# An antibody Fv interface with a DUF411 domain-containing protein

The target is a DUF411 domain-containing protein from an unclassified Sulfuricurvum, modelled with this sequence: MKKTLLLLSMLSLADAEDLKMQIYKPVTSSCPASWVSDVELTIAKPEITSLTDVKSLKSSIGIPRELYSCNTSILGDYVFEGNVPPAAIKKFMNEKPAGAIGLSLPASQNDEAVKKVYIMYGDKTYKLYGTY

The starting antibody Fv has these chains: VH: QVQLVQSGAEVKKPGASVKVSCKASGYTFTRPYLHWVRQAPGQGLEWMGYINPESGDTKYAQNFQDRVTMTRDTSISTAYMELSRLRSDDTAVYYCARALLGEVLANILLYWGQGTTVTVSS VL: DIVMSQSPSSLSASVGDRVTITCKSSQSLLNSDFGINLLAWYQQKPGKSPKLLIYWASIHASGVPDRFSGSGSGTDFTLTISSLQPEDFATYYCQQSYSGVTFGQGTKLEIK

Modelled complex:
């Protein structure tokens, strides 16, 4: 019987089910409309959920505290912390680097002209992934 | 694609032990917790416990505490559930199931194996 | 241990009907740190493995149709199917994820 019915991606793969990006945010904030629109157009269908405390979720997932941002998103098994540029998400999802749990655009980058995106690993280490 | 492929059906006598395997693929085996759940014929789902594949740490449901052992071999991405001192009411389908990632999500079971039928007959 | 009770145990309905299934826990499933309820719903068809539908009381798992919705808080939870389809005839289980795992006894949804 079929094995491909349950593992589908909108990243250039045909599927029977749409993969969703689950976006968790504080009840007191909103996601930028342009970023959500770009995610929907190029990555996956967004689903936004407001939480009273996203900080404890970030800790439980293994996001290093210095890499925290406002919203936390999950696509498949991978975490995208903050408004990570869709181009970075797409590159990461194509590569699937060994040991990586995802990417972060930390809140410390919000006012920078050039954004530093970090790759995070399961042992809570991280390094620069790219600039955008 | 995430897959959990379980070992084949078993027929056992009362008092024996059974060891069911669950081979994982399509993800980093050590990150999410792996659970075991059984279902007797015509009955509901019964949680047996979980293992953290990275550390080998386990938590067992009280009813199975003294009879179940959950282990894993990370070199072949395989988990095992062994149930000892089998009784006829242990006849069931045994499932392995992979949790969502993150400690808050570790008890939410997203991917399931195909099930292993264990029949205990006297 | 947390006891999970479902109601009804079985239900007959027609395609197009709106169906509700309730689930009660012996203690609150609200995680006050997150402001979420640690309750999940699963669907199981005969001879098949369970399929996750809803987690945290109201969040859809990937690929779950919009006609399924979850609601409730604390000890009382509801799964609703807004317009029943032929493929929805199955057994439904609630599950607490607050302390270990406990399933409800199941609700069998049959075609009328």
């Amino acid at each position: 019987m079929k094995k491909t019915l349950l593992l589908l991606s909108m990243l250039s793969l045909a599927d029977a089910e749409d993969l969703k990006m689950q976006i968790y945010k504080p009840v007191t904030s909103s996601c930028p409309a342009s970023w959500v629109s770009d995610v929907e157009l190029t990555i996956a269908k967004p689903e936004i959920t407001s939480l009273t405390d996203v900080k404890s979720l970030k800790s439980s997932i293994g996001i290093p505290r210095e890499l925290y941002s406002c919203n936390t998103s999950i696509l498949g098994d991978y975490v995208f912390e903050g408004n990570v540029p869709p181009a970075a998400i797409k590159k990461f999802m194509n590569e699937k680097p060994a040991g990586a749990i995802g990417l972060s655009l930390p809140a410390s980058q919000n006012d920078e002209a050039v954004k530093k995106v970090y790759i995070m690993y399961g042992d809570k280490t991280y390094k620069l992934y790219g600039t955008y | 694609q995430v897959q959990l492929v379980q070992s084949g059906a078993e027929v056992k006598k009362p008092g024996a032990s059974v060891k069911v395997s669950c081979k994982a693929s399509g993800y980093t085996f050590t990150r999410p917790y792996l659970h075991w759940v059984r279902q007797a014929p015509g009955q509901g789902l019964e949680w047996m416990g979980y293992i953290n594949p990275e550390s080998g740490d386990t938590k067992y449901a009280q009813n199975f505490q003294d009879r179940v052992t959950m282990t894993r071999d990370t070199s072949i991405s395989t988990a095992y559930m062994e149930l000892s001192r089998l009784r006829s009411d242990d006849t069931a389908v045994y499932y392995c199931a992979r949790a969502l990632l993150g400690e808050v999500l570790a008890n939410i079971l997203l991917y399931w194996g195909q099930g292993t039928t264990v029949t205990v007959s006297s | 241990d947390i006891v999970m009770s479902q109601s009804p145990s079985s239900l007959s309905a027609s395609v197009g009907d709106r169906v509700t299934i309730t689930c009660k826990s012996s203690q609150s499933l609200l995680n006050s740190d997150f402001g979420i309820n640690l309750l999940a719903w699963y669907q199981q068809k005969p001879g098949k493995s369970p399929k996750l539908l809803i987690y945290w009381a109201s969040i859809h798992a990937s690929g779950v149709p919009d006609r399924f919705s979850g609601s409730g808080s604390g000890t009382d939870f509801t799964l609703t199917i807004s317009s029943l389809q032929p493929e929805d005839f199955a057994t439904y289980y609630c599950q607490q994820s607050y302390s270990g795992v406990t399933f409800g006894q199941g609700t069998k949804l049959e075609i009328k």

Numbering is sequential along each chain. Binder residues are marked VH or VL, and unmarked residues belong to the target. All structures and outcomes are predictions from scored models of the interface, not measurements.

The site spans strand residues such as Y24, T49 and L51, a loop containing T52 and D53, helical residues from S56 to I61, and D77 in another loop. Initially, CDR-L2 lies on the strands, CDR-L1 meets T52 and the adjoining helix, and CDR-H3 reaches S60 and D77.

## CDR-L1 and CDR-H3 around the helix

The first design changes VL D to R at position 33 and G to P at position 35, and is predicted to bind worse than the start. Both original residues only graze the target, at D53 and T52 respectively. The variant cannot be placed reliably, so its contacts offer no explanation. Proline may restrict the loop, but its effect cannot be separated from the charge reversal.

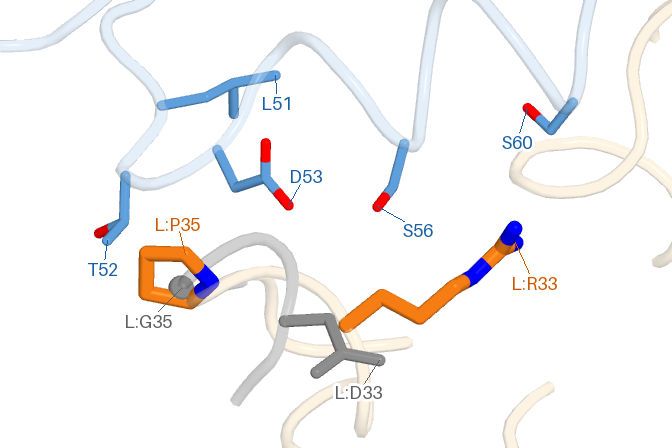
VL D to R at position 33 and G to P at position 35 are overlaid on the earlier pose near T52 and D53, with old side chains gray, new ones orange and target residues blue. Dashes in these pictures mark polar contacts in a single prediction; the text follows the consensus of the predictions, so the two can differ.

Combining VH L to R at position 101 with VL S to R at position 62 is predicted to impair binding severely. In the parent sequence, VH L101 rests against D77 and VL S62 hydrogen-bonds to the D18 backbone. Long, charged arginines may fit these places poorly, although no dependable model of the new complex confirms this.

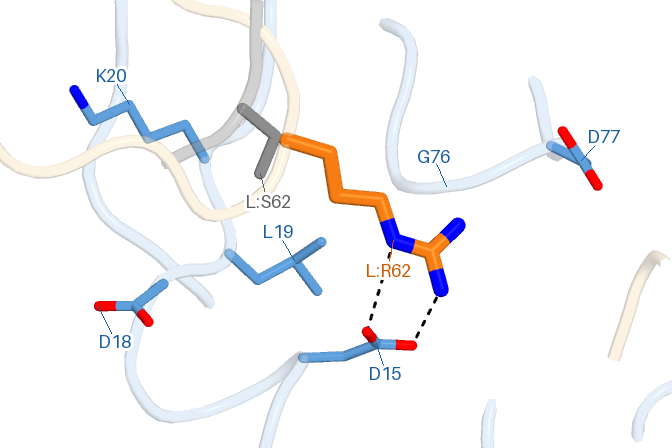
VL S to R at position 62 is shown with target D18, L19 and K20.

With VH L to V at position 105, predicted affinity is lower. The leucine makes only marginal contact with I74, and the variant's placement is uncertain. Valine is shorter and branches nearer the backbone, which could alter the shape of CDR-H3.

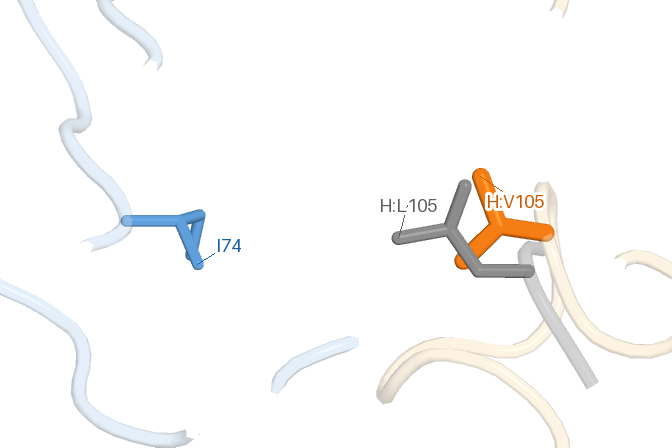
VH L to V at position 105 is shown beside target I74.

Changing VH L to K at position 101 and G to V at position 102 is predicted to destabilize the complex greatly. The leucine lies against D77, while the glycine skims S60 and I61. Lysine might seem a natural partner for D77, yet no convincing binding arrangement emerges, and either change could be responsible.

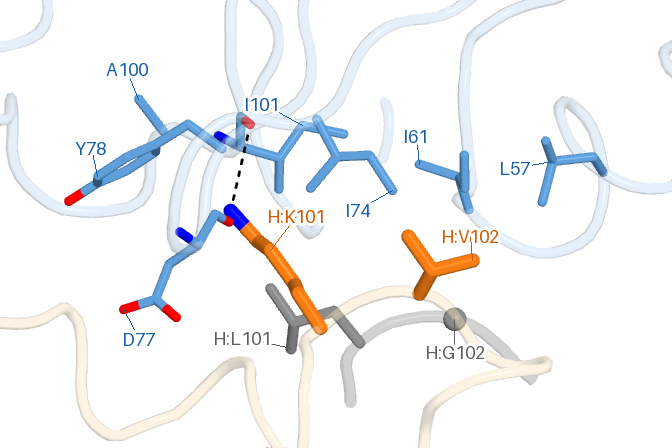
VH L to K at position 101 and G to V at position 102 appear among target L57, I61, I74 and D77.

A design with VL F to L at position 34 is predicted to bind far better and becomes the parent sequence. Leucine keeps the backbone hydrogen bond with T52 but gives up the ring's packing against S56 and L57. VH V104 now packs against L57, and VL S62 gains a hydrogen bond to the K20 backbone. The smaller side chain plausibly lets CDR-H3 settle against the helix.

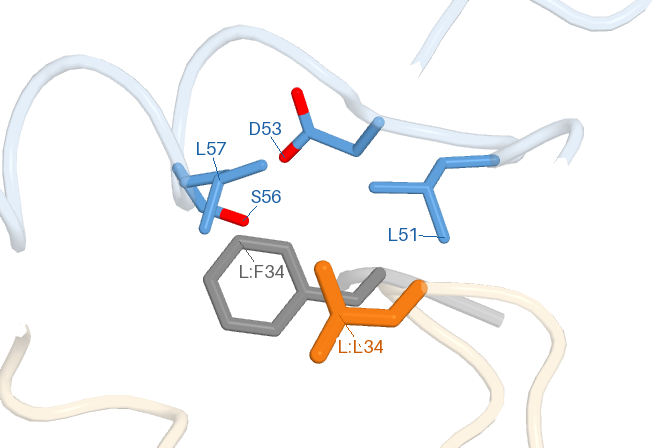
VL F to L at position 34 is shown with target L51, D53, S56 and L57.

Pairing VH L to K at position 105 with VL S to T at position 32 is far inferior by the score. The leucine brushed L57, and lysine only brushes Y24, L57 and I74, largely nonpolar surroundings that probably suit a charge poorly. Threonine loses the serine's faint contact with T52. Hydrogen bonds from VL D33 to D53 and VL S62 to K20 also disappear, though neither change can be singled out.

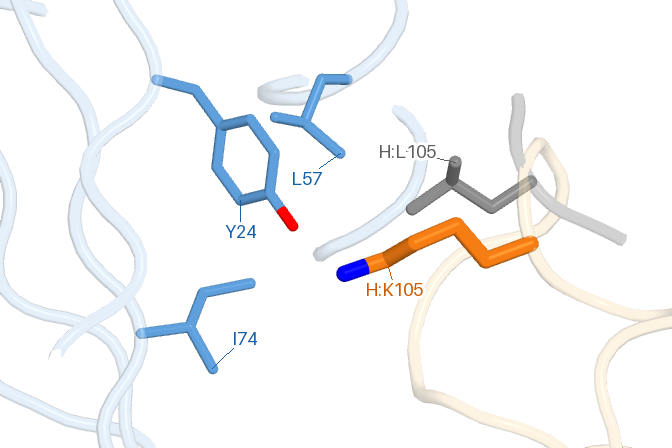
VH L to K at position 105 appears with target Y24, L57 and I74.

## The VH loops near D77

VH L to P at position 101 is predicted to impair binding. Leucine's packing against D77 gives way to glancing contacts with I61 and D77. The VH V104 backbone gains a hydrogen bond to S60, while the VL H60 backbone loses one to E47. In this parent sequence, proline apparently cannot replace the packing that leucine supplies.

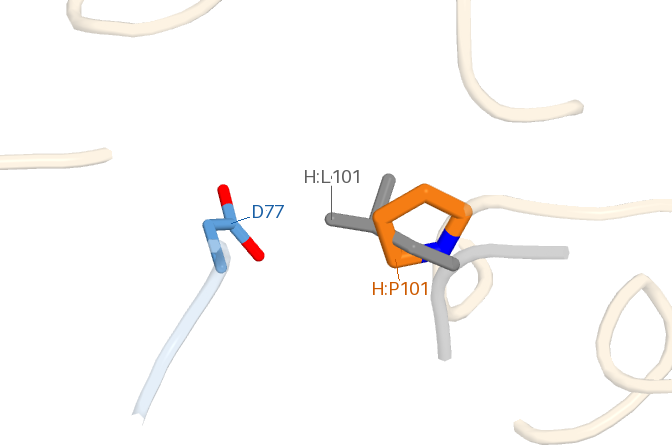
VH L to P at position 101 is shown beside target D77.

Predicted affinity is much lower after changing VH Y to W at position 27. Either ring scarcely reaches D77, and the losses occur elsewhere: VH V104 leaves L57, and the backbone hydrogen bonds of VL D33 to D53 and VL H60 to E47 break. The larger ring may shift how the whole Fv sits.

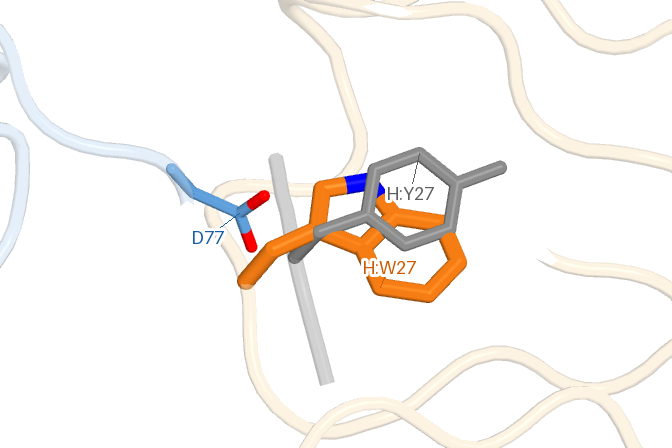
VH Y to W at position 27 is shown near target D77.

Changing VH P to F at position 32 is predicted to stabilize the complex, and the change is carried forward. Proline had no consistent target contact, whereas phenylalanine lies against D77. VH L101 moves its packing from D77 to I61, and VH E103 gains packing against S60. This fuller coverage appears to outweigh losing a VL H60 hydrogen bond to E47 and the salt bridge from VL D66 to K20.

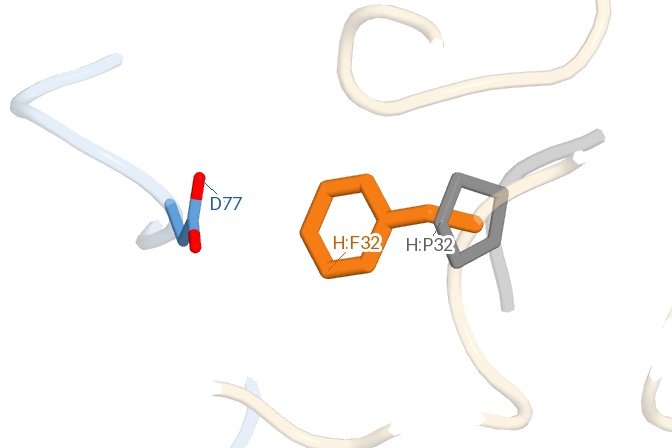
VH P to F at position 32 appears next to target D77.

## S60 and the margins of the VL surface

The next design combines VH E to D at position 103 with VL S to A at position 32. Predicted affinity is about the same, so the parent sequence stays. Aspartate retains the packing and backbone hydrogen bond with S60, consistent with a contact that needs little side-chain length. Alanine, like serine, merely grazes T52.

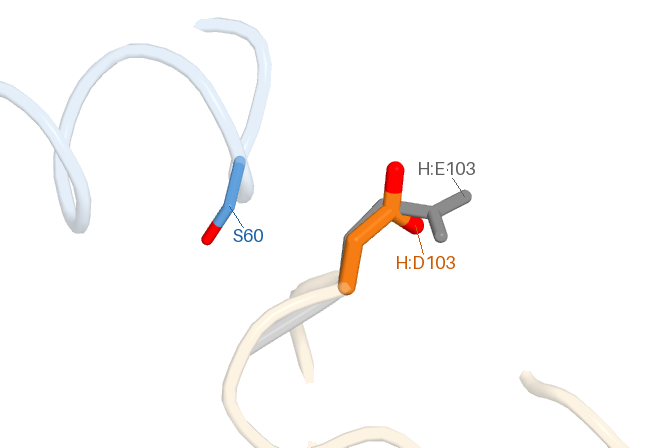
VH E to D at position 103 is shown with target S60.

Together, VL I to V at position 36 and S to A at position 62 are predicted to improve binding, and both enter the parent sequence. Valine touches L51 more lightly than isoleucine did. Alanine gives up serine's packing against L19 and hydrogen bond to the K20 backbone, and only skims D18 and K20. Meanwhile, the VL H60 backbone switches a hydrogen bond from Q22 to K20. Smaller side chains may let VL seat more comfortably, but their separate contributions are unknown.

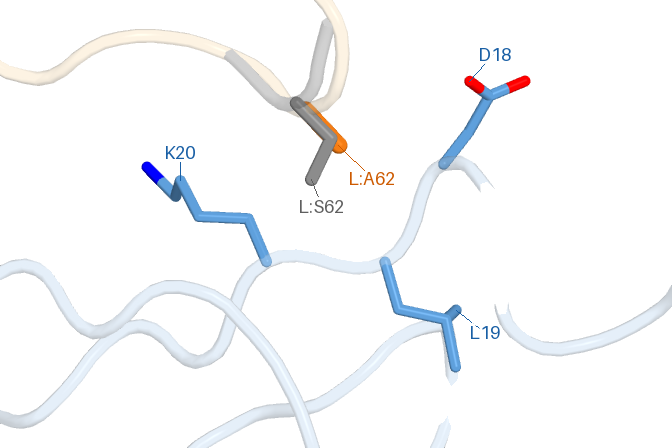
VL S to A at position 62 appears with target D18, L19 and K20.

VH G to S at position 102 is inferior by the score. Where glycine lightly touched S60 and I61, serine hydrogen-bonds to the S60 backbone. VH R31 also gains a bond to the D77 backbone, and VH L101 reaches I74. However, VH E103 loses its backbone hydrogen bonds with S60 and VH V104 leaves L57, suggesting that even a small side chain here rearranges the loop.

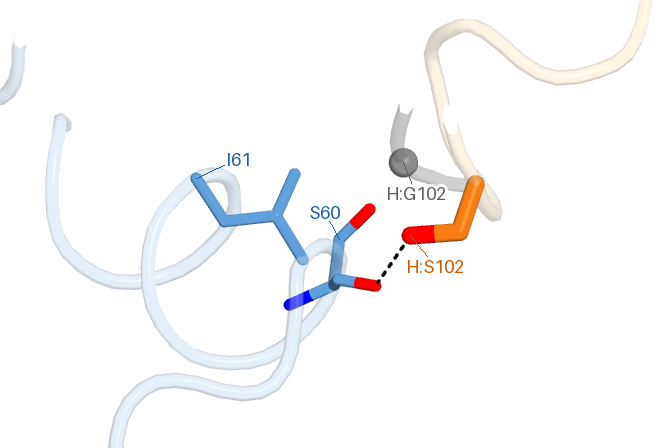
VH G to S at position 102 is shown with target S60 and I61.

Applied to the current parent sequence, VH L to P at position 101 leaves predicted binding essentially unchanged and is not retained. Proline preserves leucine's packing against I61 and adds I74. VH E103 loses its backbone bonds with S60, while VH R31 bonds to the D77 backbone and VH L105 packs against L57. Proline may be tolerated now because VH F32 covers D77, although the VL sequence also differs from the earlier test.

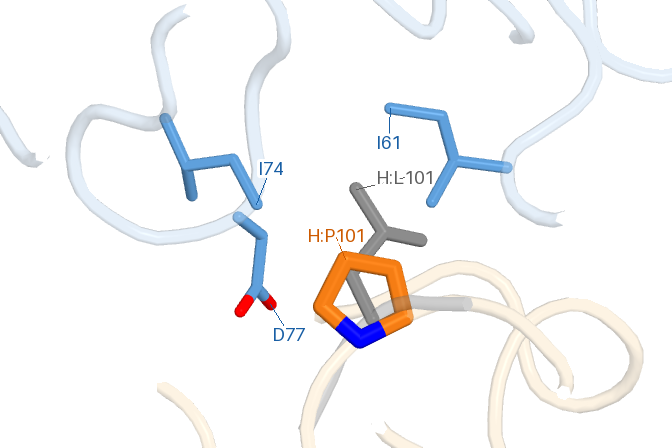
VH L to P at position 101 appears among target I61, I74 and D77.

## CDR-L2 on the strands, alongside CDR-H3

With VL I to Y at position 59, the Fv is predicted to bind far worse. Both residues pack against T49, so the contacts do not explain the difference. A compact aliphatic side chain may fit this strand surface better than a large aromatic one.

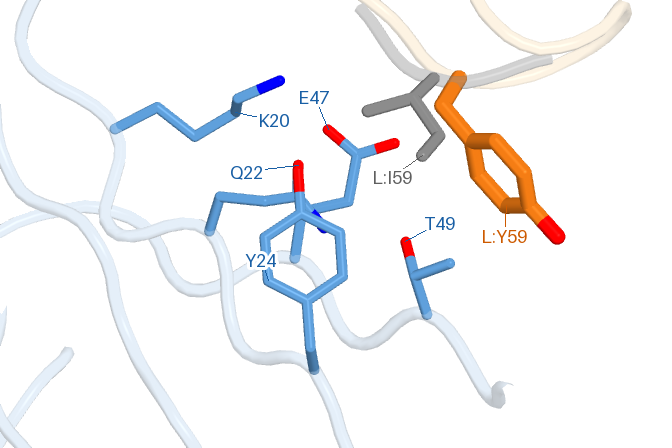
VL I to Y at position 59 is shown with target Q22, Y24, E47 and T49.

Combining VH G to L at position 102 with VL S to Y at position 58 lowers predicted affinity. Both original residues had only slight contacts, whereas leucine packs against I61 and tyrosine against T49. Other gains include VH L101 against I74 and VL L34 against L57. Yet VH E103 loses its backbone bonds with S60 and VH V104 leaves L57, as with serine at VH position 102. That recurrence suggests glycine matters, without excluding a cost from tyrosine.

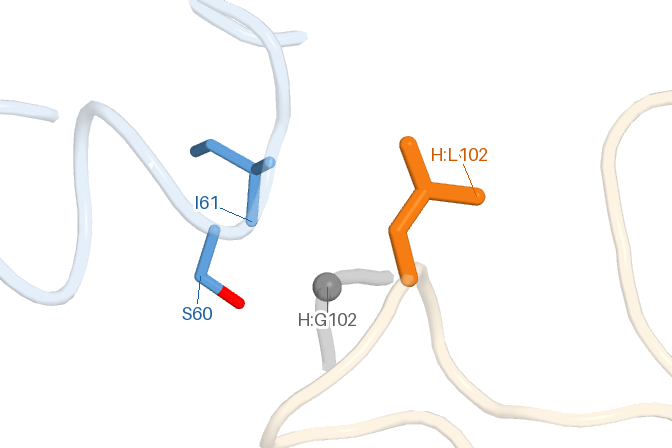
VH G to L at position 102 appears beside target S60 and I61.

A design carrying VH R to K at position 98 and VL H to N at position 60 is predicted to destabilize the complex. Lysine keeps the salt bridge with D77. Asparagine keeps the backbone hydrogen bond to K20 but lacks histidine's backbone bond to E47. That loss, or the different geometry of lysine's charged group, could account for the result.

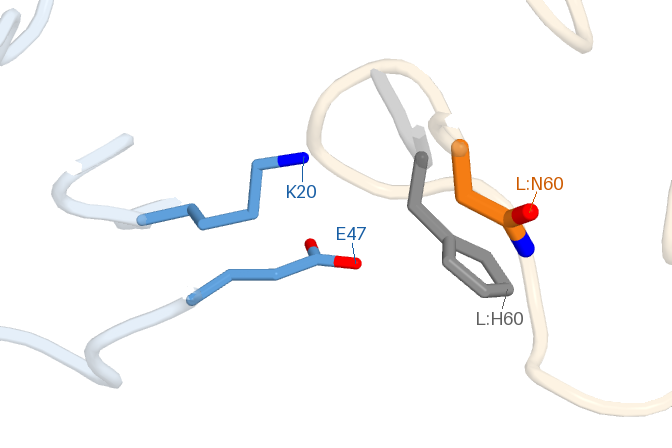
VL H to N at position 60 is shown with target K20 and E47.

## The interface as a whole

The best design overall carries VH P to F at position 32, with VL F to L at position 34, I to V at position 36 and S to A at position 62. Its interface is modelled with confidence, and its predicted affinity is far higher than that of the start.

Its sequence is: VH: QVQLVQSGAEVKKPGASVKVSCKASGYTFTRFYLHWVRQAPGQGLEWMGYINPESGDTKYAQNFQDRVTMTRDTSISTAYMELSRLRSDDTAVYYCARALLGEVLANILLYWGQGTTVTVSS VL: DIVMSQSPSSLSASVGDRVTITCKSSQSLLNSDLGVNLLAWYQQKPGKSPKLLIYWASIHAAGVPDRFSGSGSGTDFTLTISSLQPEDFATYYCQQSYSGVTFGQGTKLEIK

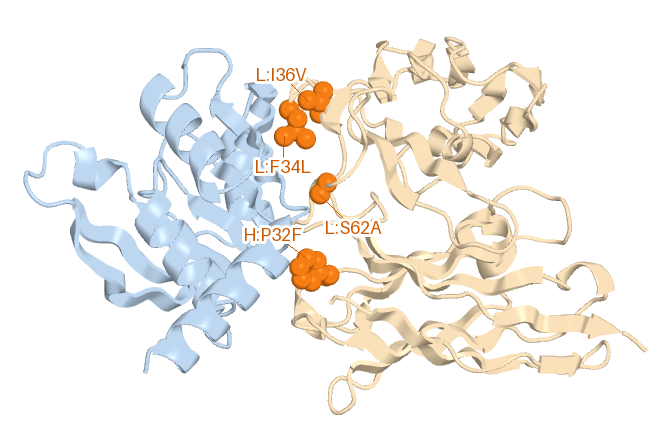
The final complex is shown with the target pale blue, the binder pale orange and side chains that differ from the start as orange spheres.

Around D77, the predictions favor phenylalanine at VH position 32 and a salt bridge from VH R98, with VH R31 resting against I101. Along the helix, they favor hydrophobic packing by VH L101 on I61 and VH V104 on L57 and S60, with glycine at VH position 102. VH E103 binds S60 through its backbone, and aspartate appears acceptable there.

On the VL side, the models prefer leucine to phenylalanine at position 34, with the backbones of VL D33 and VL L34 bonding to D53 and T52. The strands are met by aromatic VL Y55 and VL W56 around Y24, and by compact, aliphatic VL I59 on T49. The VL H60 backbone bonds to K20 and E47, and acidic VL D66 pairs with K45. The small side chains of VL V36 and VL A62 are favored as a pair.

The predictions argue against larger rings at VH position 27 or VL position 59, and against replacing VH G102 or shortening VH L105. Positive charges at VH positions 101 and 105 also look unfavorable, though they are tested only alongside other changes. An added local contact is a poor guide to predicted binding unless the neighboring loops also keep their fit.